The target is the head-tail connector protein of Liquorilactobacillus mali.

Target sequence: MAEETSETTIVDLNALKNSLRIDSATDDALLSQYIIAAQKSIQTAVGSDIDDFYTQDSVLPLYNVATLAIASSLYQHRSALSDTQTYAVDLTSNSIIGQLRGIYDSQVEVKDEESDADG

Starting binder sequence: SNWVERVYEFILRQLIPMMRKHGLPDLQRQLEEAQELLRRGEYEEVAERVIRVVPEAVREIARQQ

The predicted pose of the binder on its target:
């Protein structure tokens, strides 16, 4: 089947396991919790008051990248491993969160302008 | 291959189609070059490329709207 399916869906347990090459179900509950923690961390830093924000075409790939990067880092740090490559991943996810916040803030401004126009 | 390599493989698999979908061929090419950097284990270079490309992509997509 073509790998170019329009499967821009929110990262889930299977996507994380597939990315990290985890074949067993031993850590499924833990990995699911790390995905939730990553998602909450992103939403707290960015915003959660715009319906469907994270599923927008220009947002979802960035949200997925940040989610997987943070969840992967949390999982690897569980074993107390740290190195320079972990730092690179953390810098990347922080940069993406900054871009998501910028997009989110611009959409708040648009909503305010629409509300004022109604007034 | 290690977990960092796998993370950046996923990142590039998300971002390259995003560049293509929004008509950003120069940025798409820069991310495709990062795939070669990744195969060589140049993770800091890949991170730098992503950190540089994504803000430009966001600005260009916003301009299209």
């Amino acid at each position: 089947m073509a790998e170019e399916t329009s499967e821009t869906t929110i990262v889930d347990l299977n996507a994380l396991k597939n990315s990290l090459r985890i074949d067993s179900a031993t850590d499924d509950a833990l990995l699911s919790q790390y995905i939730i923690a990553a998602q909450k961390s992103i939403q707290t830093a960015v915003g959660s008051d715009i319906d469907d924000f994270y599923t927008q075409d220009s947002v979802l790939p960035l949200y997925n990248v940040a989610t997987l990067a943070i969840a992967s880092s949390l999982y690897q740090h569980r074993s107390a491993l740290s190195d320079t490559q972990t730092y690179a991943v953390d810098l990347t996810s922080n940069s993406i969160i900054g871009q998501l916040r910028g997009i989110y803030d611009s959409q708040v401004e648009v909503k305010d302008e629409e509300s004022d126009a109604d007034g | 291959s290690n977990w960092v390599e796998r993370v950046y493989e996923f990142i590039l698999r998300q971002l390259i189609p995003m560049m293509r979908k929004h008509g950003l061929p120069d940025l798409q090419r820069q991310l495709e070059e990062a795939q070669e950097l990744l195969r060589r284990g140049e993770y800091e270079e890949v991170a730098e490329r992503v950190i540089r490309v994504v803000p430009e992509a966001v600005r260009e997509i916003a301009r299209q709207q």

All structures and binding effects described here are computed predictions, not laboratory measurements.

## Variant 1: Met18 and Arg20

Changing the binder's Met18 to Leu and Arg20 to Glu lowers predicted affinity. Met18, on helix 1, lies across target Ser58, Pro61 and Leu62, whereas the shorter, branched leucine reaches only Pro61. Position 20 makes no lasting contact with either side chain, so the lost reach is the likelier cause. The starting design remains the reference.

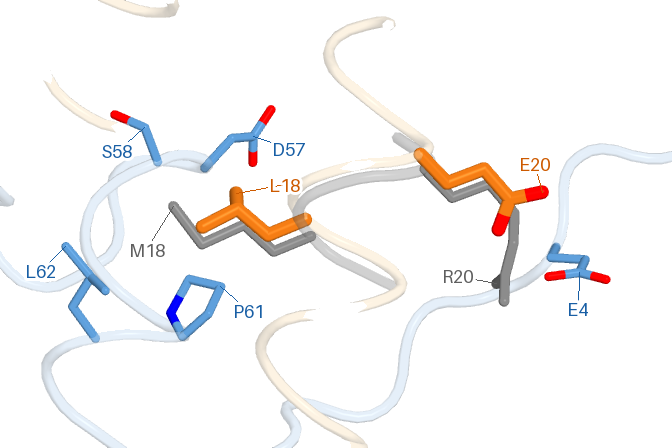
Met18 to Leu and Arg20 to Glu, with old side chains gray, new ones orange, and target residues including Ser58, Pro61 and Leu62 blue. Each close-up shows one of several predicted models, with close polar atoms joined by dashes; some don't hold up in repeat predictions, and the text doesn't count them.

## Variant 2: Tyr8 and Pro55

With Tyr8 to Asp and Pro55 to Ala, predicted affinity is much lower, and the model cannot place the binder reliably. In the reference, Tyr8 rests on target Val89 and Thr92 and hydrogen bonds there, while Pro55, on helix 3, meets target Gln99. Replacing a ring with a short carboxylate on this largely nonpolar patch is probably costly, though the alanine may contribute.

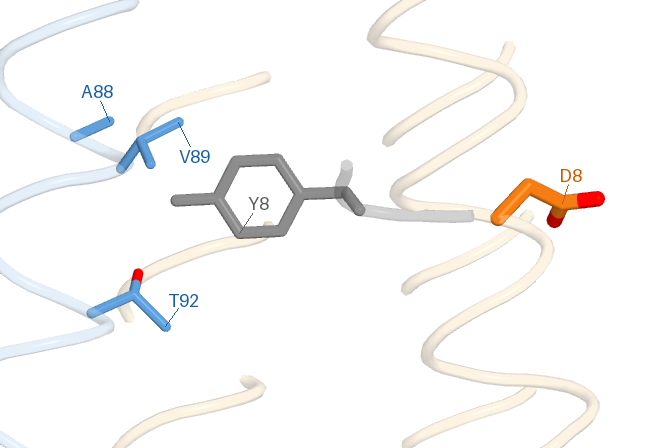
Tyr8 to Asp, superposed on the reference pose beside target Ala88, Val89 and Thr92.

## Variant 3: His22 and Glu42

Mutating His22 to Phe and Glu42 to Leu gives higher predicted affinity. His22 touches target Asp57, and phenylalanine extends that contact to Ser58. Position 42 sits in a loop and stays clear of the target. The larger ring may cover this edge of the site better, but neither mutation is tested alone. Both are carried into the new reference.

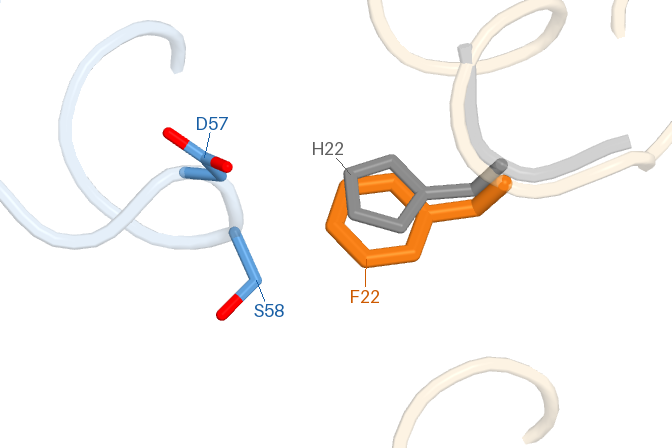
His22 to Phe beside target Asp57 and Ser58.

## Variant 4: Ile11 and Gln14

Ile11 to Asp comes with Gln14 to Tyr, and predicted affinity is far lower. No dependable complex emerges. In the reference both residues lean on target Val65, and Gln14 also hydrogen bonds to target Asn64. Burying a charge against valine should be unfavorable, and tyrosine may be unable to reproduce the amide's bond.

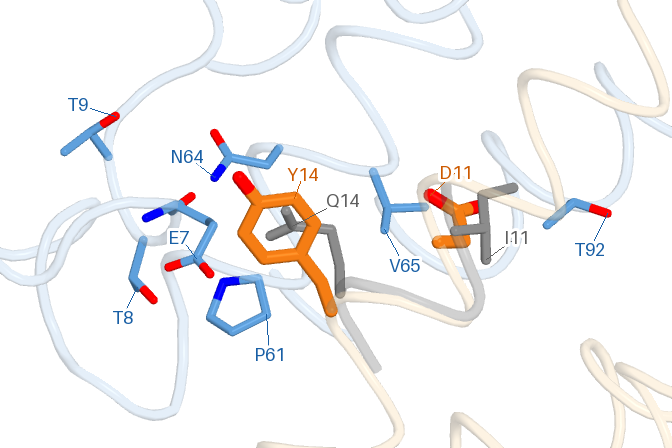
Ile11 to Asp and Gln14 to Tyr, overlaid on the reference pose near target Asn64 and Val65.

## Variant 5: Val4 and Gln14

The pairing of Val4 to Ala and Gln14 to Glu has lower predicted affinity. Alanine still touches target Gln85 but falls short of Val89. Glutamate keeps the hydrogen bond to target Asn64 and the contact with Val65, and adds Pro61. The cost could lie in the thinner packing at position 4 or in bringing a negative charge to an acidic target.

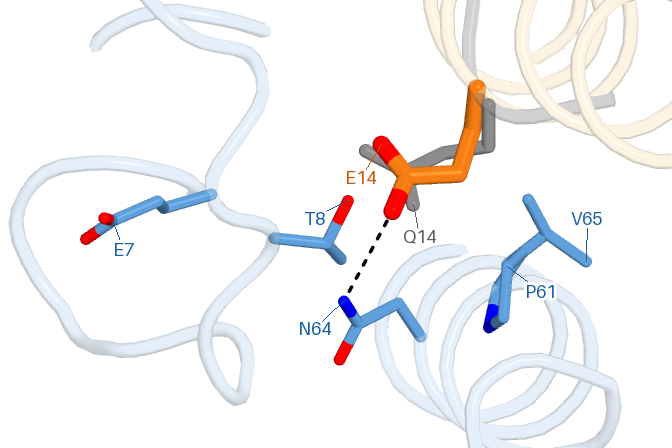
Gln14 to Glu near target Pro61, Asn64 and Val65.

## Variant 6: Leu15 and Val58

Here Leu15 to Met joins Val58 to Ala, and predicted affinity is much lower. Methionine keeps leucine's contact with target Val65 and adds Leu62, but alanine gives up target Ile103 and meets Gln99 instead. The binder's Gln14 also loses its hold on target Asn64. Those losses seem to outweigh the methionine's extra reach.

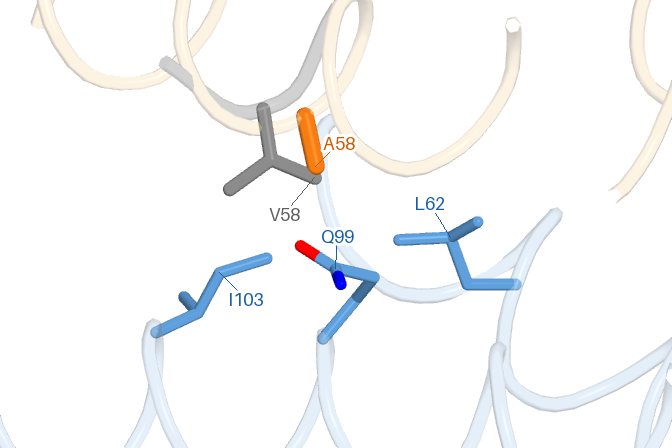
Val58 to Ala with target Leu62, Gln99 and Ile103.

## Variant 7: Trp3 and Pro55

Predicted affinity is higher when Trp3 to Tyr is combined with Pro55 to Arg. Tyrosine occupies much the same site as tryptophan, against target Ser72, Gln76, Thr86 and Val89, though it misses Ser73. Arginine, like proline, meets target Gln99. The contacts do not explain the gain, but removing a proline may steady helix 3, and a positive charge may suit the acidic target. This variant becomes the reference.

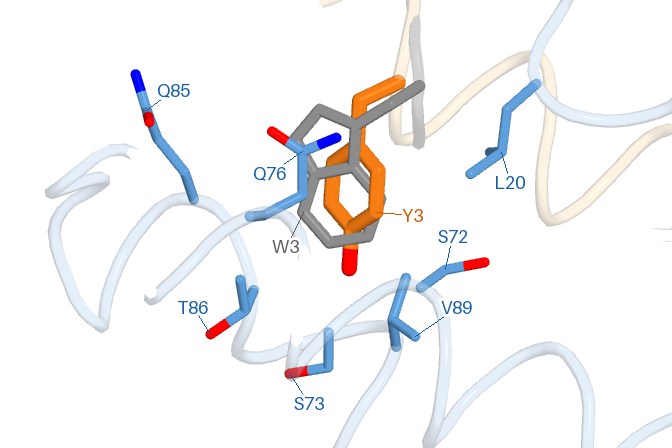
Trp3 to Tyr among target Ser72, Ser73, Gln76, Thr86 and Val89.

## Variant 8: Tyr3 and Pro17

Tyr3 to Leu, together with Pro17 to Tyr, leaves predicted affinity essentially unchanged. Leucine keeps target Gln76 but trades Ser72, Thr86 and Val89 for Leu20 and Tyr75. The new tyrosine reaches target Glu7, where proline had no stable partner, while the binder's Gln14 loses its hydrogen bond. Gains and losses may cancel, and neither mutation is kept.

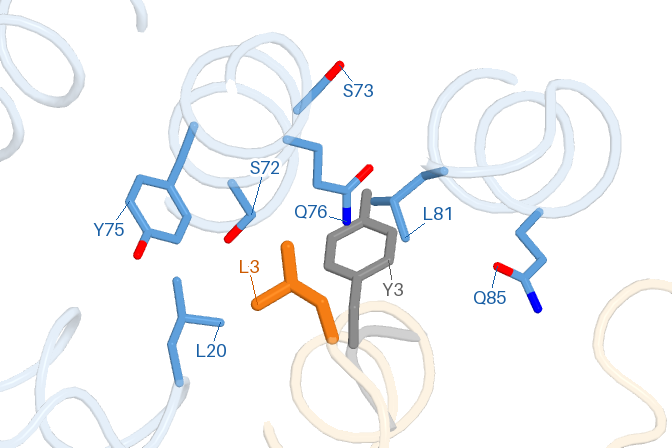
Tyr3 to Leu near target Leu20, Ser72, Tyr75 and Gln76.

## Variant 9: Ile11 and Val58

Ile11 to Trp and Val58 to Trp make predicted affinity far lower. Isoleucine touches only target Val65, whereas tryptophan bonds to that residue's backbone and spreads to Val89 and Thr92. Trp58 still meets target Ile103. However, the binder's Val7 loses target Leu68 and its Arg6 shifts off target Leu20, suggesting that the added bulk displaces helix 1.

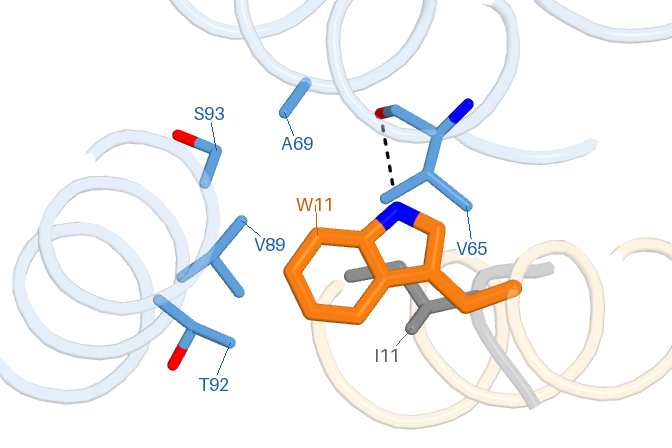
Ile11 to Trp near target Val65, Val89 and Thr92.

## Variant 10: Tyr8 and Glu44

With Tyr8 to Phe and Glu44 to Asp, predicted affinity is higher. Phenylalanine stays on target Ala88, Val89 and Thr92 without tyrosine's hydrogen bonds, so the ring appears to matter more than the hydroxyl. Asp44, on helix 3, only grazes target Ala88, where glutamate had no stable contact. The binder's Tyr3 gains target Ser73 and Thr84, and its Val4 regains Val89, hinting at closer seating. Both mutations enter the reference.

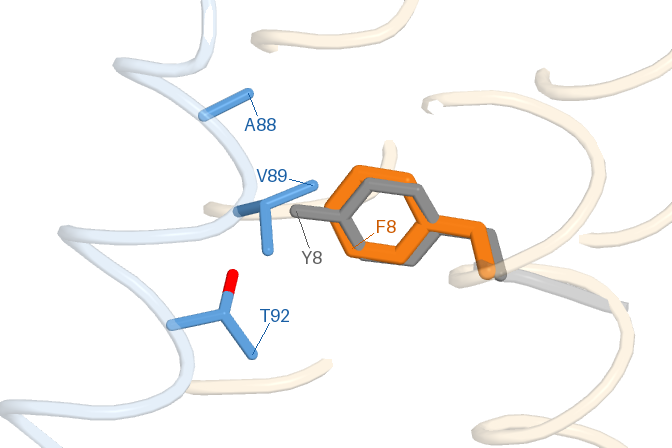
Tyr8 to Phe against target Ala88, Val89 and Thr92.

## Variant 11: Glu5 and Asp44

Replacing two acids, Glu5 to Arg and Asp44 to Arg, yields much lower predicted affinity. Neither arginine engages the target. The faint contact of position 44 with target Ala88 disappears, as does that of the binder's Tyr3 with target Thr84, but these hardly account for so large a drop. Positive charge is apparently not helpful everywhere.

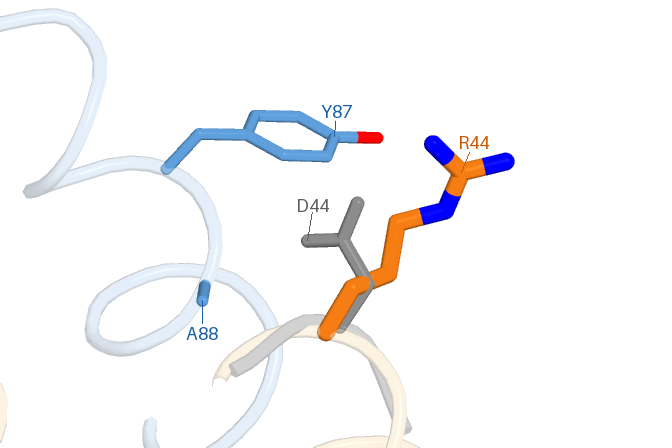
Asp44 to Arg near target Tyr87 and Ala88.

## Variant 12: Phe10 and Ile51

Predicted affinity is far lower for Phe10 to Tyr with Ile51 to Gln. Phe10 nestles among target Val11, Ser19, Asn64 and Leu68, but tyrosine keeps only Leu68 and shifts toward Ala15 and Val65. On helix 3, glutamine retains target Thr92 and Ser95 but loses Leu91. Both mutations add polar groups where nonpolar packing was, and either could be responsible.

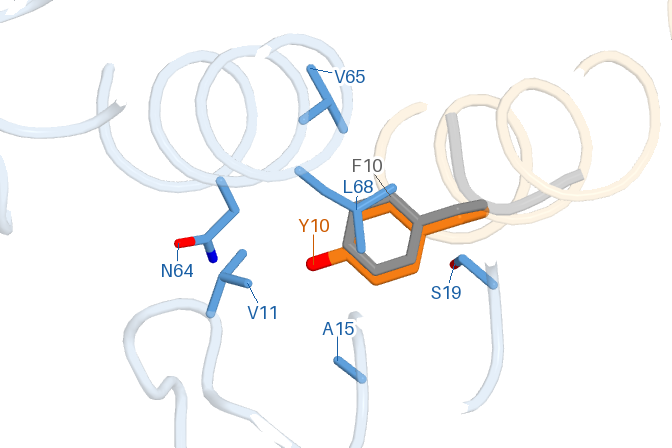
Phe10 to Tyr among target Val11, Ala15, Ser19, Asn64, Val65 and Leu68.

## Variant 13: Phe8 and Val58

For Phe8 to Trp plus Val58 to Tyr, predicted affinity is much lower, and the binding pose is uncertain. The reference holds Phe8 against target Ala88, Val89 and Thr92, and Val58 against target Ile103. One or both larger rings may not fit, although without a reliable structure that remains a guess.

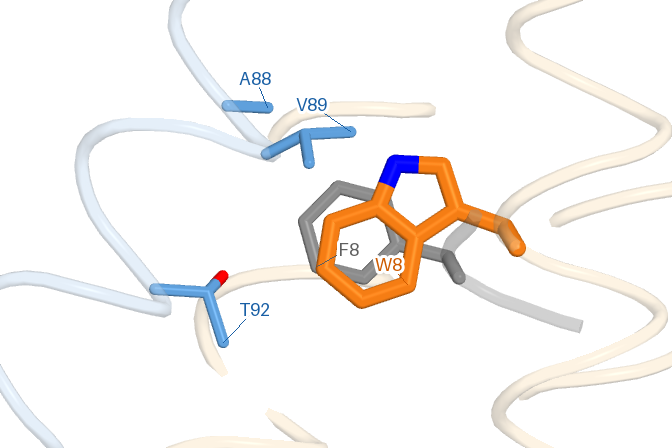
Phe8 to Trp with target Ala88, Val89 and Thr92.

## Variant 14: Val7 and Gln65

Val7 to Trp, paired with Gln65 to Thr, results in far lower predicted affinity. Tryptophan keeps valine's partners, target Leu68, Ala69 and Val89, adds Val65, Thr92 and Ser93, and bonds to the Val65 backbone. Yet the binder's Tyr3 loses target Ser73 and Thr84, and its Arg6 switches its hydrogen bonding from target Leu20 to Asn18. Since the binder's last residue stays off the target, crowding at position 7 is the likelier explanation.

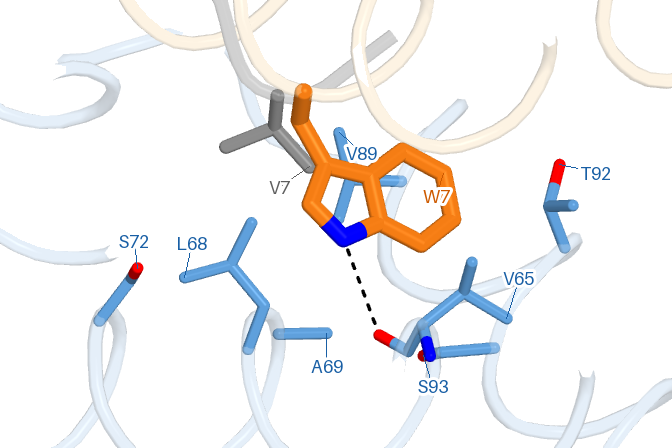
Val7 to Trp among target Val65, Leu68, Ala69, Val89 and Thr92.

## Variant 15: Val7 and Ile51

When Val7 to Ile accompanies Ile51 to Asn, predicted affinity is much lower. Isoleucine preserves valine's contacts and adds target Ser72, although the binder's Tyr3 again slips off target Ser73 and Thr84. Asparagine loses target Leu91 and Thr92, keeping only Ser95. As with glutamine, an amide seems a poor substitute for Ile51, but extra bulk at position 7 may share the blame.

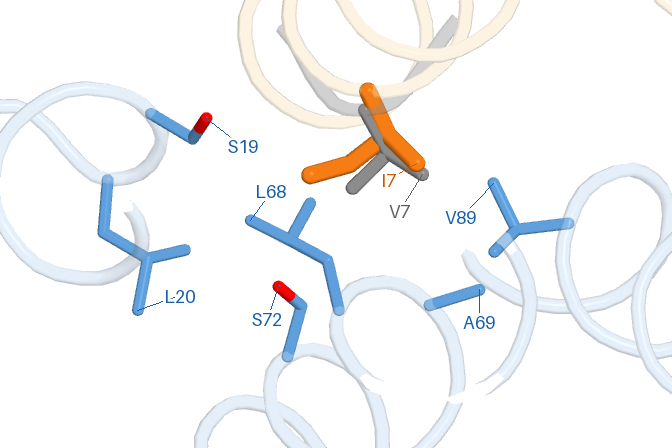
Val7 to Ile near target Leu68, Ala69, Ser72 and Val89.

## Variant 16: Gln14 and Val54

Combining Gln14 to Leu with Val54 to Ile gives far lower predicted affinity. Leucine still touches target Val65 but cannot hydrogen bond to Asn64. Isoleucine meets the same target residues as valine, Leu62, Ile96 and Gln99, while the binder's nearby Val50 loses target Thr92. The missing bond and a slightly overfilled site are both plausible causes.

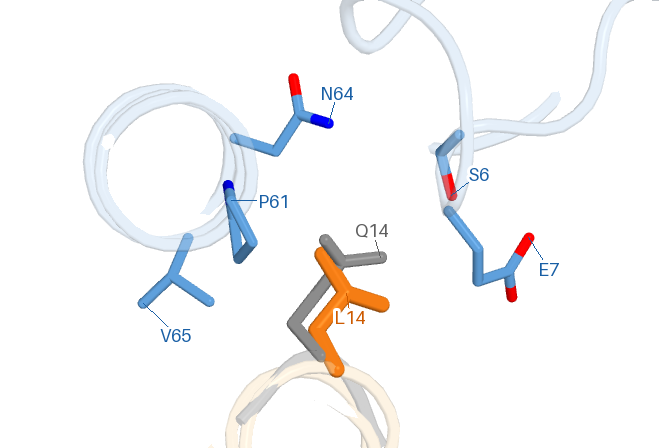
Gln14 to Leu beside target Pro61, Asn64 and Val65.

## Variant 17: Tyr3 and Arg55

Tyr3 to Trp and Arg55 to Pro restore two starting residues, and predicted affinity is lower. Tryptophan keeps all of tyrosine's partners and even hydrogen bonds to target Thr84, while proline still meets target Gln99. Again the contacts offer no explanation. The result agrees with variant 7 and fits a helix penalty for proline, without separating the two positions.

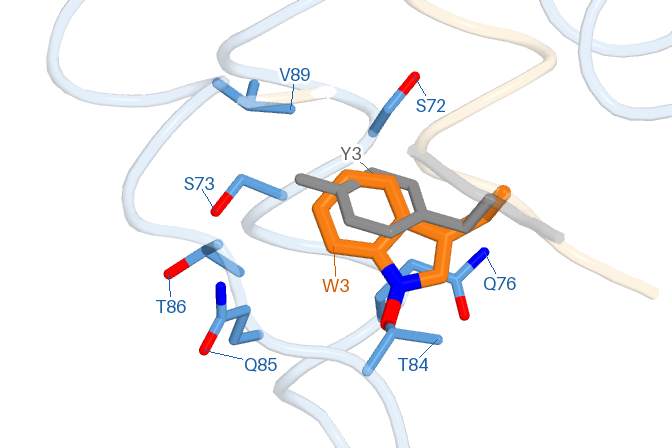
Tyr3 to Trp among target Ser72, Ser73, Gln76, Thr84, Thr86 and Val89.

## Variant 18: Phe10 and Ala47

With Phe10 to His and Ala47 to Leu, predicted affinity is much lower, and no trustworthy arrangement is found. Histidine is smaller and more polar than the ring that lies on target Val11 and Leu68. Ala47, on helix 3, sits directly against target Ala88, where leucine may lack room.

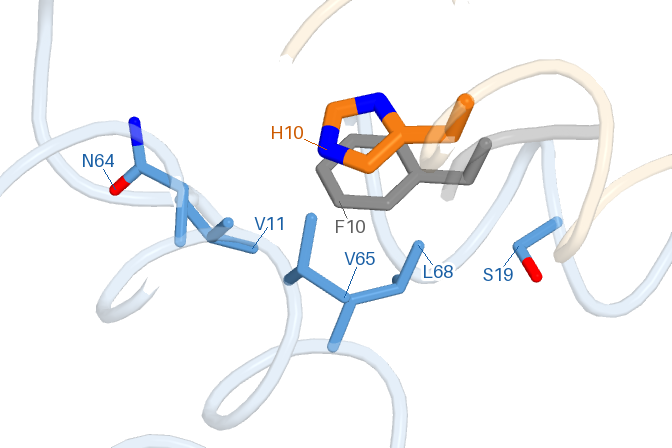
Phe10 to His near target Val11, Ser19, Asn64 and Leu68.

## What the target wants

The best design is variant 10, with far higher predicted affinity than the start and a confidently modelled interface. It carries Trp3 to Tyr, Tyr8 to Phe, His22 to Phe, Glu42 to Leu, Glu44 to Asp and Pro55 to Arg.

Final binder sequence: SNYVERVFEFILRQLIPMMRKFGLPDLQRQLEEAQELLRRGLYDEVAERVIRVVREAVREIARQQ

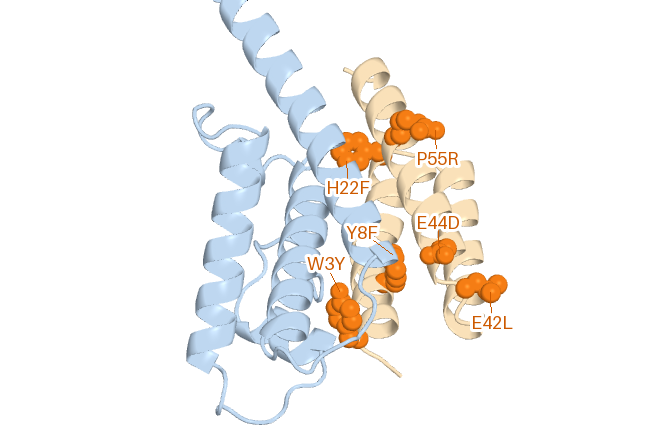
The final complex, with the target pale blue, the binder pale orange and the mutated side chains as orange spheres.

Because mutations come in pairs, the preferences at single positions are inferences. The predictions favor a nonpolar core of closely matched size. On helix 1, that means compact Val7 and Ile11 against target Val65, Leu68, Ala69 and Val89, with Phe8 over target Ala88, Val89 and Thr92, and Phe10 by target Val11 and Leu68. On helix 3, it means small Ala47 against target Ala88, and aliphatic Ile51, Val54 and Val58 along the target helix from Leu91 to Ile103.

Around that core, they favor Gln14's neutral amide at target Asn64, Met18's reach to target Pro61 and Leu62, and Phe22 by target Asp57 and Ser58. Tyr3, near target Ser72 and Gln76, and Arg55, on target Gln99, do better together than tryptophan and proline.

The predictions argue against charged or polar groups in the core, trimming side chains that reach nonpolar partners, and arginines at positions 5 and 44 together. They also disfavor large rings at positions 7, 11 and 58, even when those rings touch more of the target.